The target was an RNA polymerase sigma-70 factor of the ECF subfamily from Thermoflavifilum, possibly a single domain of it.

Target sequence: MKVDEQQCRQWLPAIAAGSEEAYRALFLHVYTPLYRFALSIIKSHEAAEEIVSDVLLKVWQQRERLARIEQIRLYLYVAIKNTALNYQARASKNLLERLEDHPVEWISTSAGPEELFLTAEMQRRIQLAVQQLPPRCRVIYQLIREYGLKHKEVAELLGISQKTVEAQMGIALRKIAEALAPQMDKPVKPEAKQKTPGE

Starting nanobody (VHH), numbered sequentially along the chain: QVQLQESGGGLVQAGGSLRLSCAASGRTSNIYLMAWFRQTPGKEREFVAAIGWSGGLTLYADSVKGRLTISRGNAKNTVSLQMNVLKPDDTAVYYCAATADYSSSVYWYWGQGTQVTVSS

Predicted structure:
């Protein structure tokens, strides 16, 4: 489940007008992805739930100001980041460093009809390849593929350039492709077979 | 996968009370949110209440505030919906729902539903 920017923006005018029904729709749409993101930062289920609750309460309280926001998805993820970092986060580390240091269960696939042809083995190989990525590559790849953020949104969330996001995503895709490719026939070092004359 | 089983539905007189329960089984460690929805024939399924899996956060539809209470059940992996001061308008099939991981994606899982009928 990913945060859909357009769907959330469609609810905002009604929320600003005081529609609790529209607010509940937004809440149900964003709760789980925001919770997963908070948990990746704070590592406590109780704290993650409290952080999401605080952020969603602020959406209601500030609903008139947010009625015309252009990037509500980014706003929500930034609000989670700021609330979580204030909630006992180490002051000397930014968000990227926190995510690099504490890789939680990050899942990088889609549930589309084409994905129904992936074997359990191929899914496991993809997960292993993602876990073997350099930490920065992994974080950026997962924010784009898992959370559905655009390159520009990831750049703003992490405080890095969009060019860096694009470069890291390119590196991630190449390394995943390499890890999934069939083994190329490499010259075998002859010493593996010649050490003993026992043939 | 997550399987959800509702119980506690039935016939009750207006003004009466009923307690619904939902037991989750399967990969319950991946549940993020539990909820109740209800549906009358010919209408769309409507939200009733939700609770965070950790038990601290609740959300209610306006039509049920103050009368219905969602809580974590005493048994492991259960949620309950206490229904008080029931009205004929509360007559519906009540569905338990959960958001949870499956493979590498998050899905809504649904129970089979339990009928609640409030006689006038």
């Amino acid at each position: 489940m990913k945060v859909d920017e357009q769907q959330c923006r469609q609810w905002l005018p009604a929320i600003a007008a005081g529609s609790e029904e529209a607010y509940r729709a937004l809440f149900l749409h964003v709760y789980t992805p925001l919770y997963r993101f908070a948990l990746s930062i704070i590592k406590s289920h109780e704290a993650a739930e409290e952080i999401v609750s605080d952020v969603l309460l602020k959406v209601w309280q500030q609903r008139e100001r947010l009625a015309r926001i252009e990037q509500i998805r980014l706003y929500l993820y930034v609000a989670i980041k700021n609330t979580a970092l204030n909630y006992q986060a180490r002051a000397s580390k930014n968000l990227l460093e926190r995510l690099e240091d504490h890789p939680v269960e990050w899942i990088s696939t889609s549930a589309g009809p084409e994905e129904l042809f992936l074997t359990a083995e191929m899914q496991r190989r993809i997960q292993l390849a993602v876990q073997q990525l350099p930490p920065r590559c992994r974080v950026i790849y997962q924010l784009i593929r898992e959370y559905g953020l655009k390159h520009k949104e990831v750049a703003e969330l992490l405080g890095i350039s969009q060019k860096t996001v694009e470069a890291q995503m390119g590196i991630a895709l190449r390394k995943i492709a390499e890890a999934l490719a069939p083994q190329m026939d490499k010259p075998v070092k002859p010493e593996a077979k010649q050490k003993t004359p026992g043939e | 996968q997550v399987q959800l089983q509702e119980s506690g539905g039935g016939l009750v007189q207006a003004g009466g009370s009923l307690r619904l329960s939902c037991a989750a089984s399967g990969r319950t460690s991946n549940i993020y949110l539990m909820a109740w929805f209800r549906q009358t024939p010919g209408k769309e399924r409507e939200f009733v209440a939700a609770i965070g899996w950790s038990g601290g956060l609740t959300l209610y539809a306006d039509s049920v505030k103050g009368r219905l209470t969602i809580s974590r059940g005493n048994a492991k992996n259960t949620v309950s919906l206490q229904m008080n001061v029931l009205k004929p308008d509360d007559t519906a099939v009540y569905y338990c729902a959960a958001t949870a991981d499956y493979s590498s994606s998050v899905y809504w899982y649904w129970g089979q539903g339990t009928q609640v009928t409030v006689s006038s």

All structures, and all gains, losses and ties in binding reported here, were computational estimates rather than measurements.

What D101E did, in essence, was sharply reduce predicted binding. In the starting sequence, Asp101 of CDR3 formed a salt bridge with Arg36, on a target helix. Glutamate kept the charge but added a methylene group, and the variant could not be placed reliably on the target. This suggested that reach mattered as well as charge. The starting sequence remained the parent.

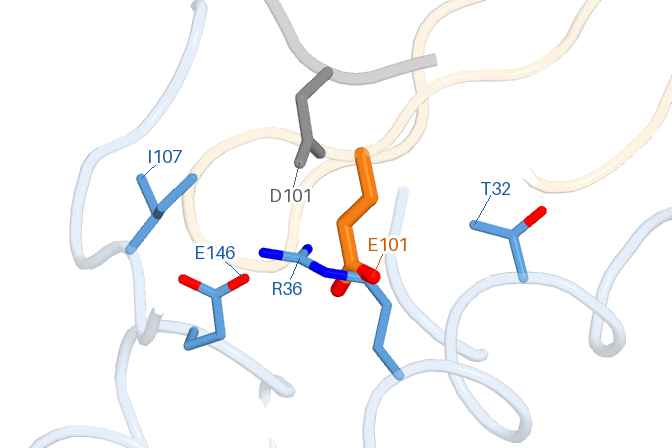
D101E laid onto the parent's pose near target Thr32, Arg36 and Ile107, with the old side chain gray, the new one orange and target residues blue. In every panel, a dashed line is a polar contact in that particular model; the description keeps to bonds found in a majority of the models.

The S104G variant was predicted to bind more avidly than the parent sequence. Ser104 in CDR3 had rested against target Ile107, whereas glycine only grazed that residue and others nearby. In CDR2, Trp53 gained packing against target Tyr35 and His45, while the backbones of Gly56 and Leu57 lost hydrogen bonds to target Glu49. Framework Phe47 lost contact with target Arg24. Glycine's flexibility may have allowed the binder to settle differently, and S104G was carried forward.

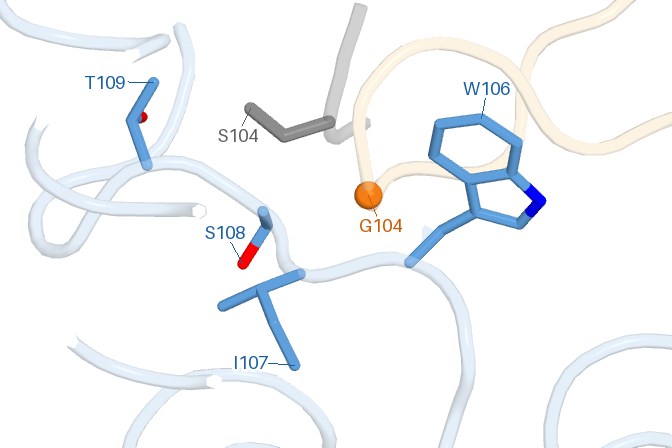
S104G beside target Trp106, Ile107, Ser108 and Thr109.

The expected effect on affinity of Y32F, L33W and G56Y together was strongly detrimental. In the parent's CDR1, Tyr32 lay against target Thr32, Tyr35 and Arg36, and Leu33 against target Tyr31. Gly56 in CDR2 had no stable contact. The variant lacked a hydroxyl, carried extra bulk at the other two sites and yielded no dependable model of the complex. No single substitution could be blamed, and none was kept.

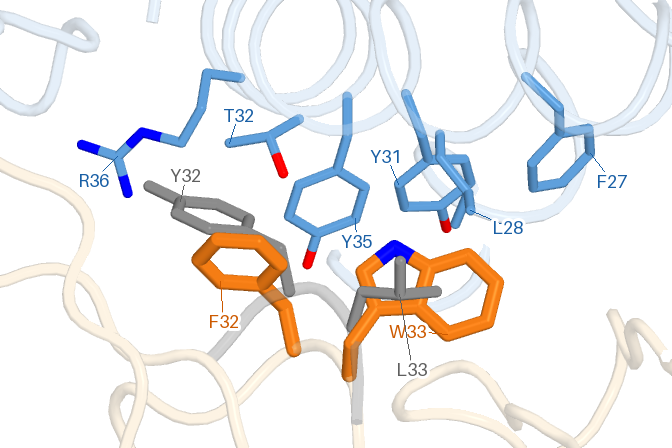
Y32F and L33W near target Leu28, Tyr31, Thr32, Tyr35 and Arg36.

Modelled binding under D101F was severely impaired. Asp101 had paired with target Arg36 and, in this parent, also leaned on target Trp106. Phenylalanine could in principle stack with either side chain, but it could not form the salt bridge, and no reliable binding mode emerged. Aspartate was retained.

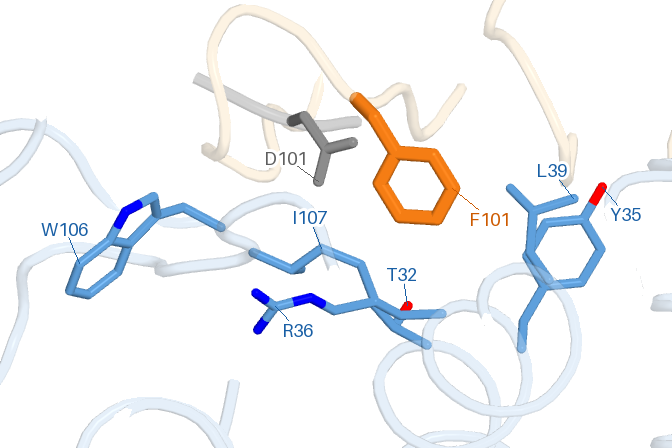
D101F near target Tyr35, Arg36, Trp106 and Ile107.

What S105F did was lower computed binding substantially. Ser105 in CDR3 had only brushed target Ile107 and Ser108, so little direct contact was at stake, yet the variant's placement was uncertain. The contacts did not explain this, although a large hydrophobic ring may have been hard to accommodate. The substitution was discarded.

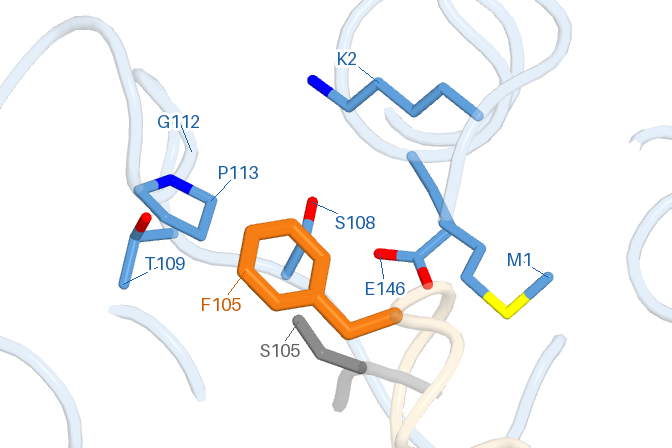
S105F laid onto the parent's pose near target Met1, Lys2, Ser108 and Pro113.

The S103A variant was expected to bind more tightly than the parent sequence. Ser103 in CDR3 had made glancing contact with target Trp106, Ile107 and Gln127, whereas alanine packed against target Gln123. The serine had formed no hydrogen bond to the target, so removing its hydroxyl plausibly cost little. The sequence carrying S104G and S103A became the parent.

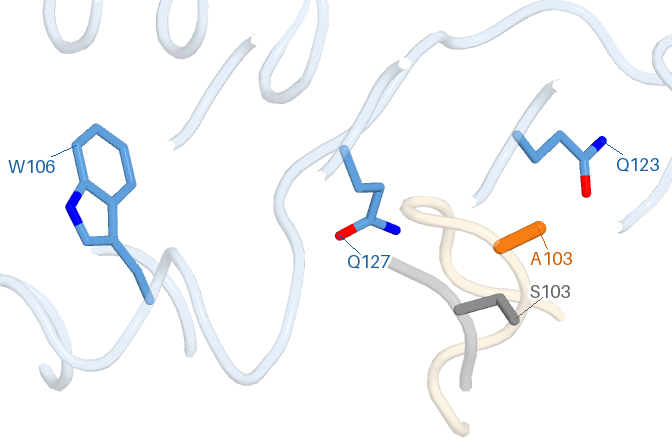
S103A with target Trp106, Gln123 and Gln127.

For S105D, essentially no effect on affinity was predicted. Ser105 had no persistent contact in this parent, while aspartate formed a hydrogen bond with the backbone of target Met1. The cost of stripping water from a carboxylate may have offset the new bond. The position thus tolerated a small acidic residue, but the parent was kept.

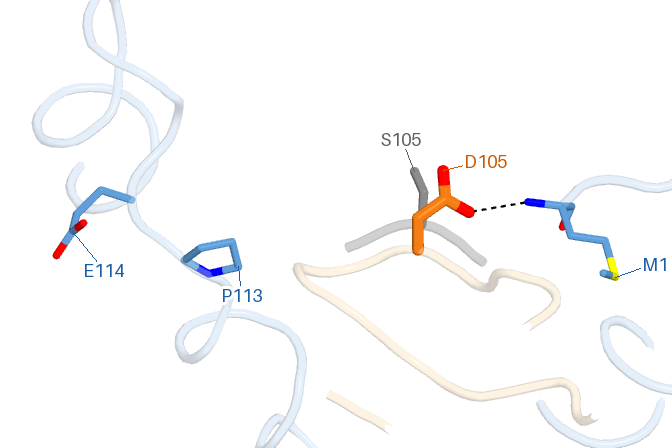
S105D near target Met1, Pro113 and Glu114.

With S29R, S54D and V106I combined, predicted binding was greatly impaired. Ser29 in CDR1 had lacked a regular partner, and arginine merely skimmed target His45. Ile106 in CDR3 reproduced valine's main-chain hydrogen bond with target Met1 and its packing on target Met1, Thr32 and Arg36. In CDR2, Asp54 kept the backbone bond to target Glu49 but lost serine's side-chain bond, and it brought a negative charge close to target Glu46 and Glu49. Repulsion was the most plausible cause, although S54D was not tested alone. All three were dropped.

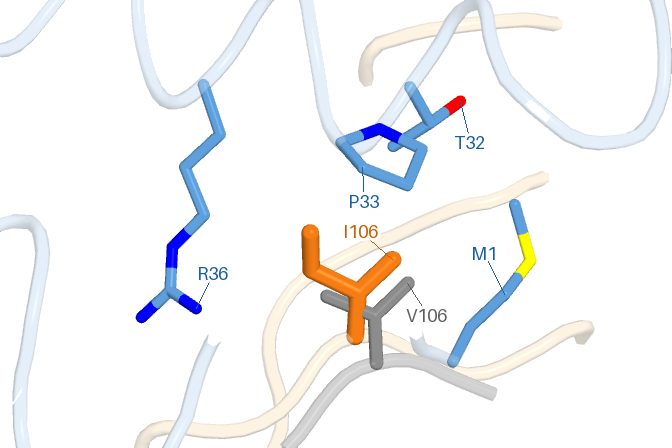
V106I against target Met1, Thr32, Pro33 and Arg36.

What S29W, Y32F and D101E did together was markedly weaken modelled binding. Ser29 had been free of lasting contacts, Tyr32 had packed on target Thr32, Tyr35 and Arg36, and Asp101 had paired with that arginine. No trustworthy complex was obtained. D101E had already been damaging alone and might have sufficed, so little could be inferred about the CDR1 substitutions. The parent was unchanged.

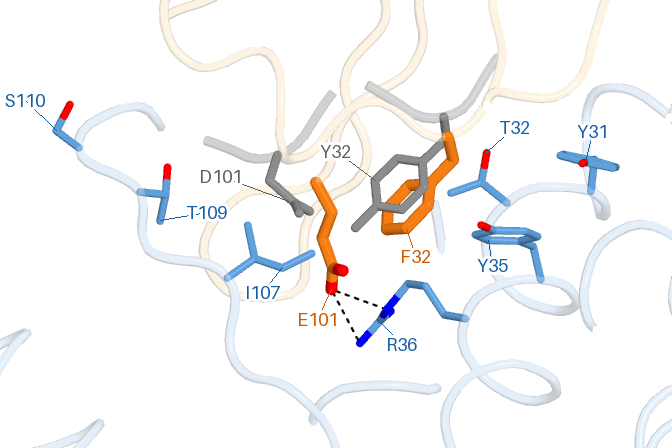
Y32F and D101E near target Tyr31, Thr32, Tyr35 and Arg36.

The N30G variant was predicted to bind far less avidly than the parent sequence. Asn30 in CDR1 had no consistent contact with the target, yet its replacement left the binder without a well-defined position. Lost contacts could not account for this; glycine may instead have loosened the loop that presented the binder's Tyr32 and Leu33. Asparagine was retained.

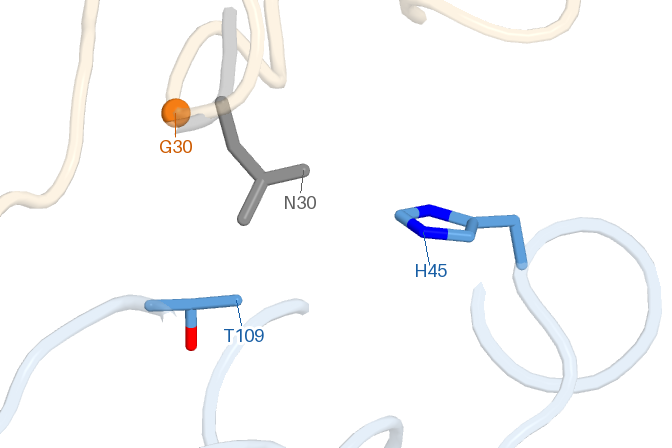
N30G laid onto the parent's pose near target His45 and Thr109.

The computed effect on affinity of S54A, D101T and S105E was highly detrimental. Ala54 lost serine's hydrogen bonding to target Glu49 and only grazed that residue and His45. Thr101 packed on target Arg36 but could not replace the salt bridge, while Glu105 gained a contact with Ala111 in a target loop. The binder shifted, and its Trp53 lost both packing on target His45 and a backbone bond to target Glu49. The lost polar interactions probably outweighed the new packing, though the substitutions could not be separated. None was adopted.

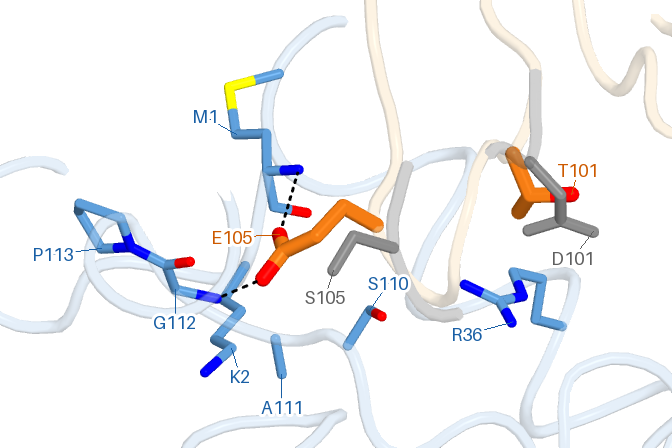
S105E and D101T near target Met1, Arg36, Ala111 and Pro113.

Binding under T99Y was predicted to be badly impaired. Thr99 in CDR3 had packed against and hydrogen-bonded to Thr32, on a target helix. Tyrosine also bears a hydroxyl, but at the end of a much longer, rigid side chain that probably did not fit this close pairing. The variant had no credible bound arrangement, and threonine stayed.

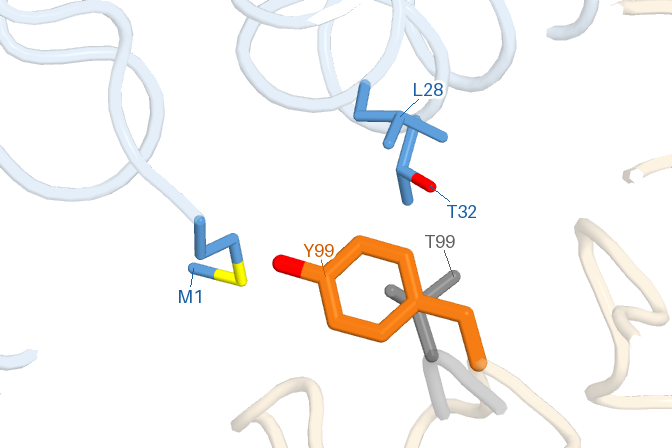
T99Y near target Met1, Leu28 and Thr32.

What S54R did was cut expected binding considerably. Arginine might have seemed a natural partner for target Glu49, but it packed on and hydrogen-bonded to target His45 instead, giving up serine's bonds to the glutamate. Neighboring Trp53 lost its His45 packing and its backbone bond to Glu49. A new bond from the binder's Gly104 backbone to target Arg36 did not appear to compensate. Together with the aspartate and alanine variants, this suggested that the site favored a small, neutral hydrogen-bonding residue. Serine was kept.

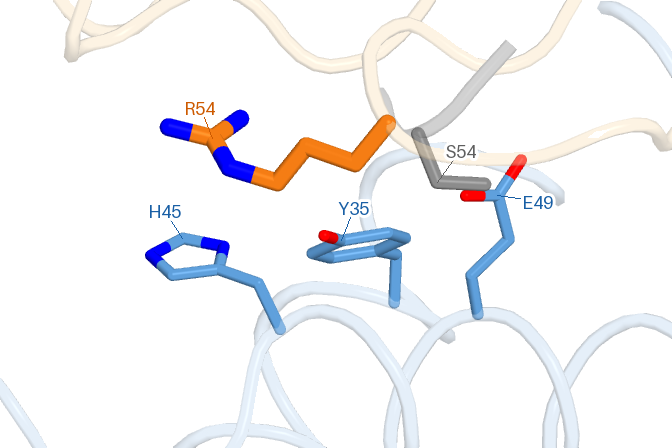
S54R with target Tyr35, His45 and Glu49.

The L33V variant was expected to bind less avidly than the parent sequence, though the loss was more moderate. Like leucine, valine packed on target Tyr31, so the contacts alone did not explain the difference. The shorter, β-branched side chain may have covered the aromatic ring less well. Leucine remained in the parent.

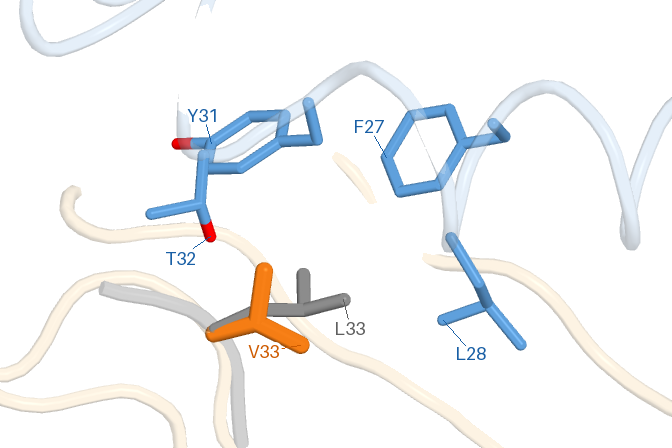
L33V beside target Phe27, Leu28, Tyr31 and Thr32.

The predicted effect on affinity of D101S was strongly detrimental. Serine was small and polar but lacked the charge that paired Asp101 with target Arg36, and the complex could not be modelled with confidence. Considered with glutamate and phenylalanine, it pointed to a need for both negative charge and short reach. The substitution was not kept.

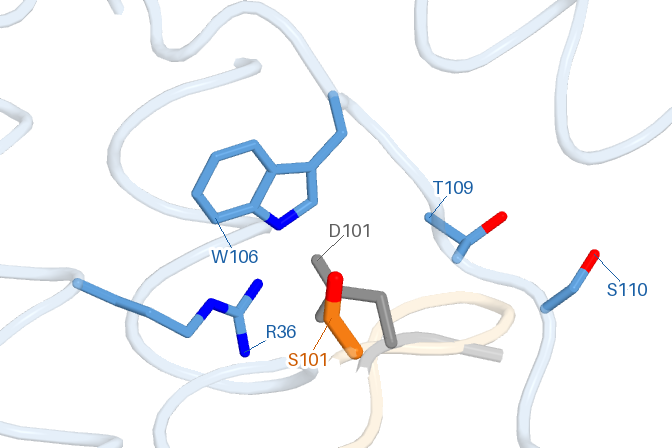
D101S near target Arg36, Trp106, Thr109 and Ser110.

Computed binding under G55R was heavily impaired. Gly55 in CDR2 had lightly touched target Glu49, and although the surrounding target surface was acidic, the arginine variant adopted no convincing pose. The turn may have required glycine's backbone freedom or lacked room for a long side chain. Glycine was retained.

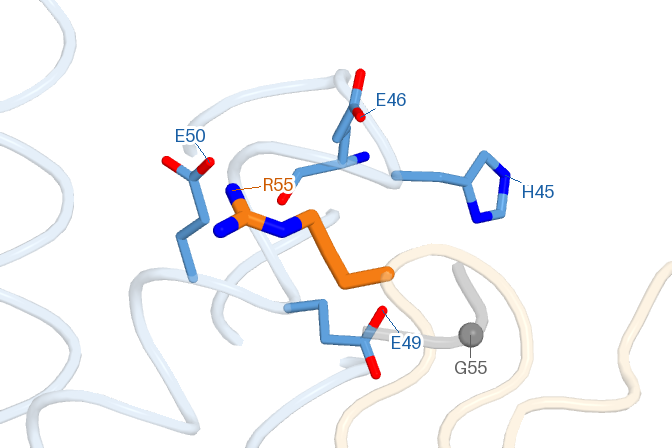
G55R laid onto the parent's pose near target His45, Glu46, Glu49 and Glu50.

What Y32L, D101F and V106I did jointly was greatly reduce predicted binding. The parent's Tyr32, Asp101 and Val106 all contacted target Arg36, so the variant altered much of that residue's surroundings, removing the salt bridge and exchanging a ring for an aliphatic chain at position 32. Its position on the target was unresolved. Because D101F alone had caused a large predicted loss, the other substitutions could not be judged. The parent stood.

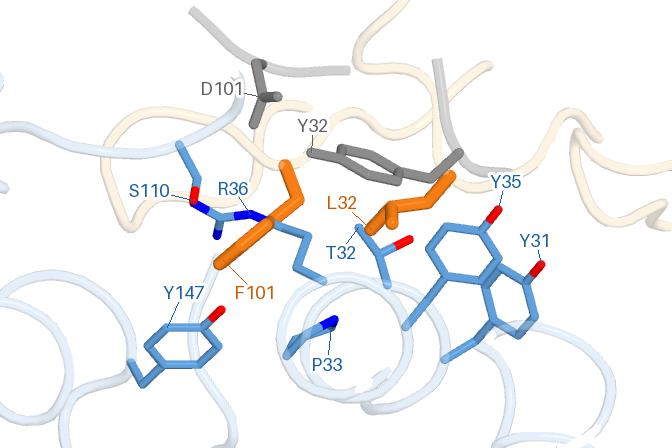
Y32L and D101F laid onto the parent's pose near target Tyr31, Thr32, Tyr35 and Arg36.

The variant combining W53Y, A103G and V106Q was predicted to bind more avidly than the parent sequence. Tyr53 preserved tryptophan's packing on target Tyr35 and His45 and its backbone bonds to target Tyr31 and Glu49. Gly103 gave up alanine's contact with target Gln123 and only brushed target Lys2, Ser108 and Glu146. Gln106 kept the main-chain bond with target Met1 and exchanged valine's packing for a hydrogen bond to target Thr32.

The binder also shifted. Its Asn30 gained a hydrogen bond to target Ser108, and its Ser54 now packed on target Glu49, with the hydroxyl bonding to the target's His45 backbone instead of the glutamate. Binder Thr99 lost its packing on target Thr32, while framework Lys65 moved away from the like-charged target Arg24. The gain could not be assigned to any one substitution, and all three were carried forward.

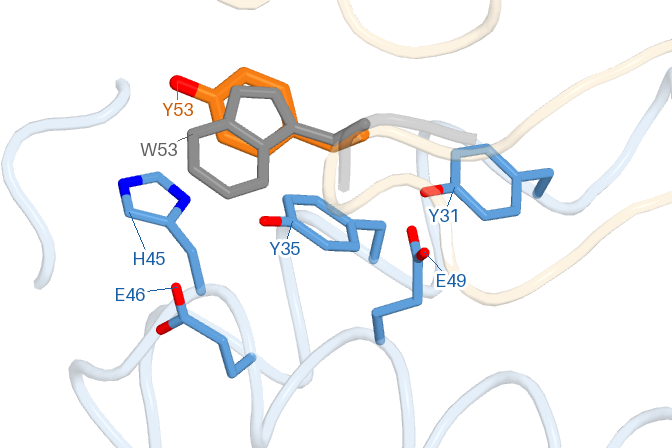
W53Y with target Tyr31, Tyr35, His45 and Glu49.

This variant was the best overall. It differed from the starting nanobody by W53Y, S103G, S104G and V106Q, had a confidently modelled interface and was predicted to bind far better.

Final sequence: QVQLQESGGGLVQAGGSLRLSCAASGRTSNIYLMAWFRQTPGKEREFVAAIGYSGGLTLYADSVKGRLTISRGNAKNTVSLQMNVLKPDDTAVYYCAATADYGGSQYWYWGQGTQVTVSS

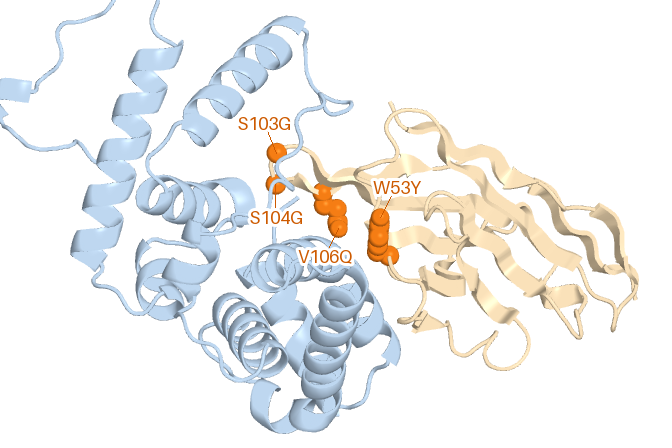
The whole final complex, with the target pale blue, the binder pale orange and the side chains that differ from the start as orange spheres.

Overall, the predictions favored a binder that met the target's helices with closely sized side chains. Target Arg36 called for aspartate at binder position 101, and target Thr32 for the small hydroxyl-bearing Thr99, with Gln106 as a further hydrogen-bond partner. Target Tyr31 was better served by leucine than valine at binder position 33. Target Tyr35 was covered by aromatic residues at binder positions 32 and 53, although neither was varied alone. Target Glu49 was held by the CDR2 backbone, where Ser54 and Gly55 were preferred. Contacts never varied included binder Phe47, Leu57, Leu59 and Trp108 across the target's Phe27 and Leu28 patch, framework salt bridges from Asp62 and Lys65 to target Arg24 and Glu20, and binder Tyr102 and Tyr107 on the target loop around Pro113.

Within CDR3, the predictions favored alanine or glycine at position 103, glycine at 104 and a small polar residue at 105. They disfavored every tested replacement of Asp101, aromatic bulk at 99 or 105, glycine in place of Asn30, and charged residues at 54 or 55, even where a positive charge appeared to complement the acidic target surface.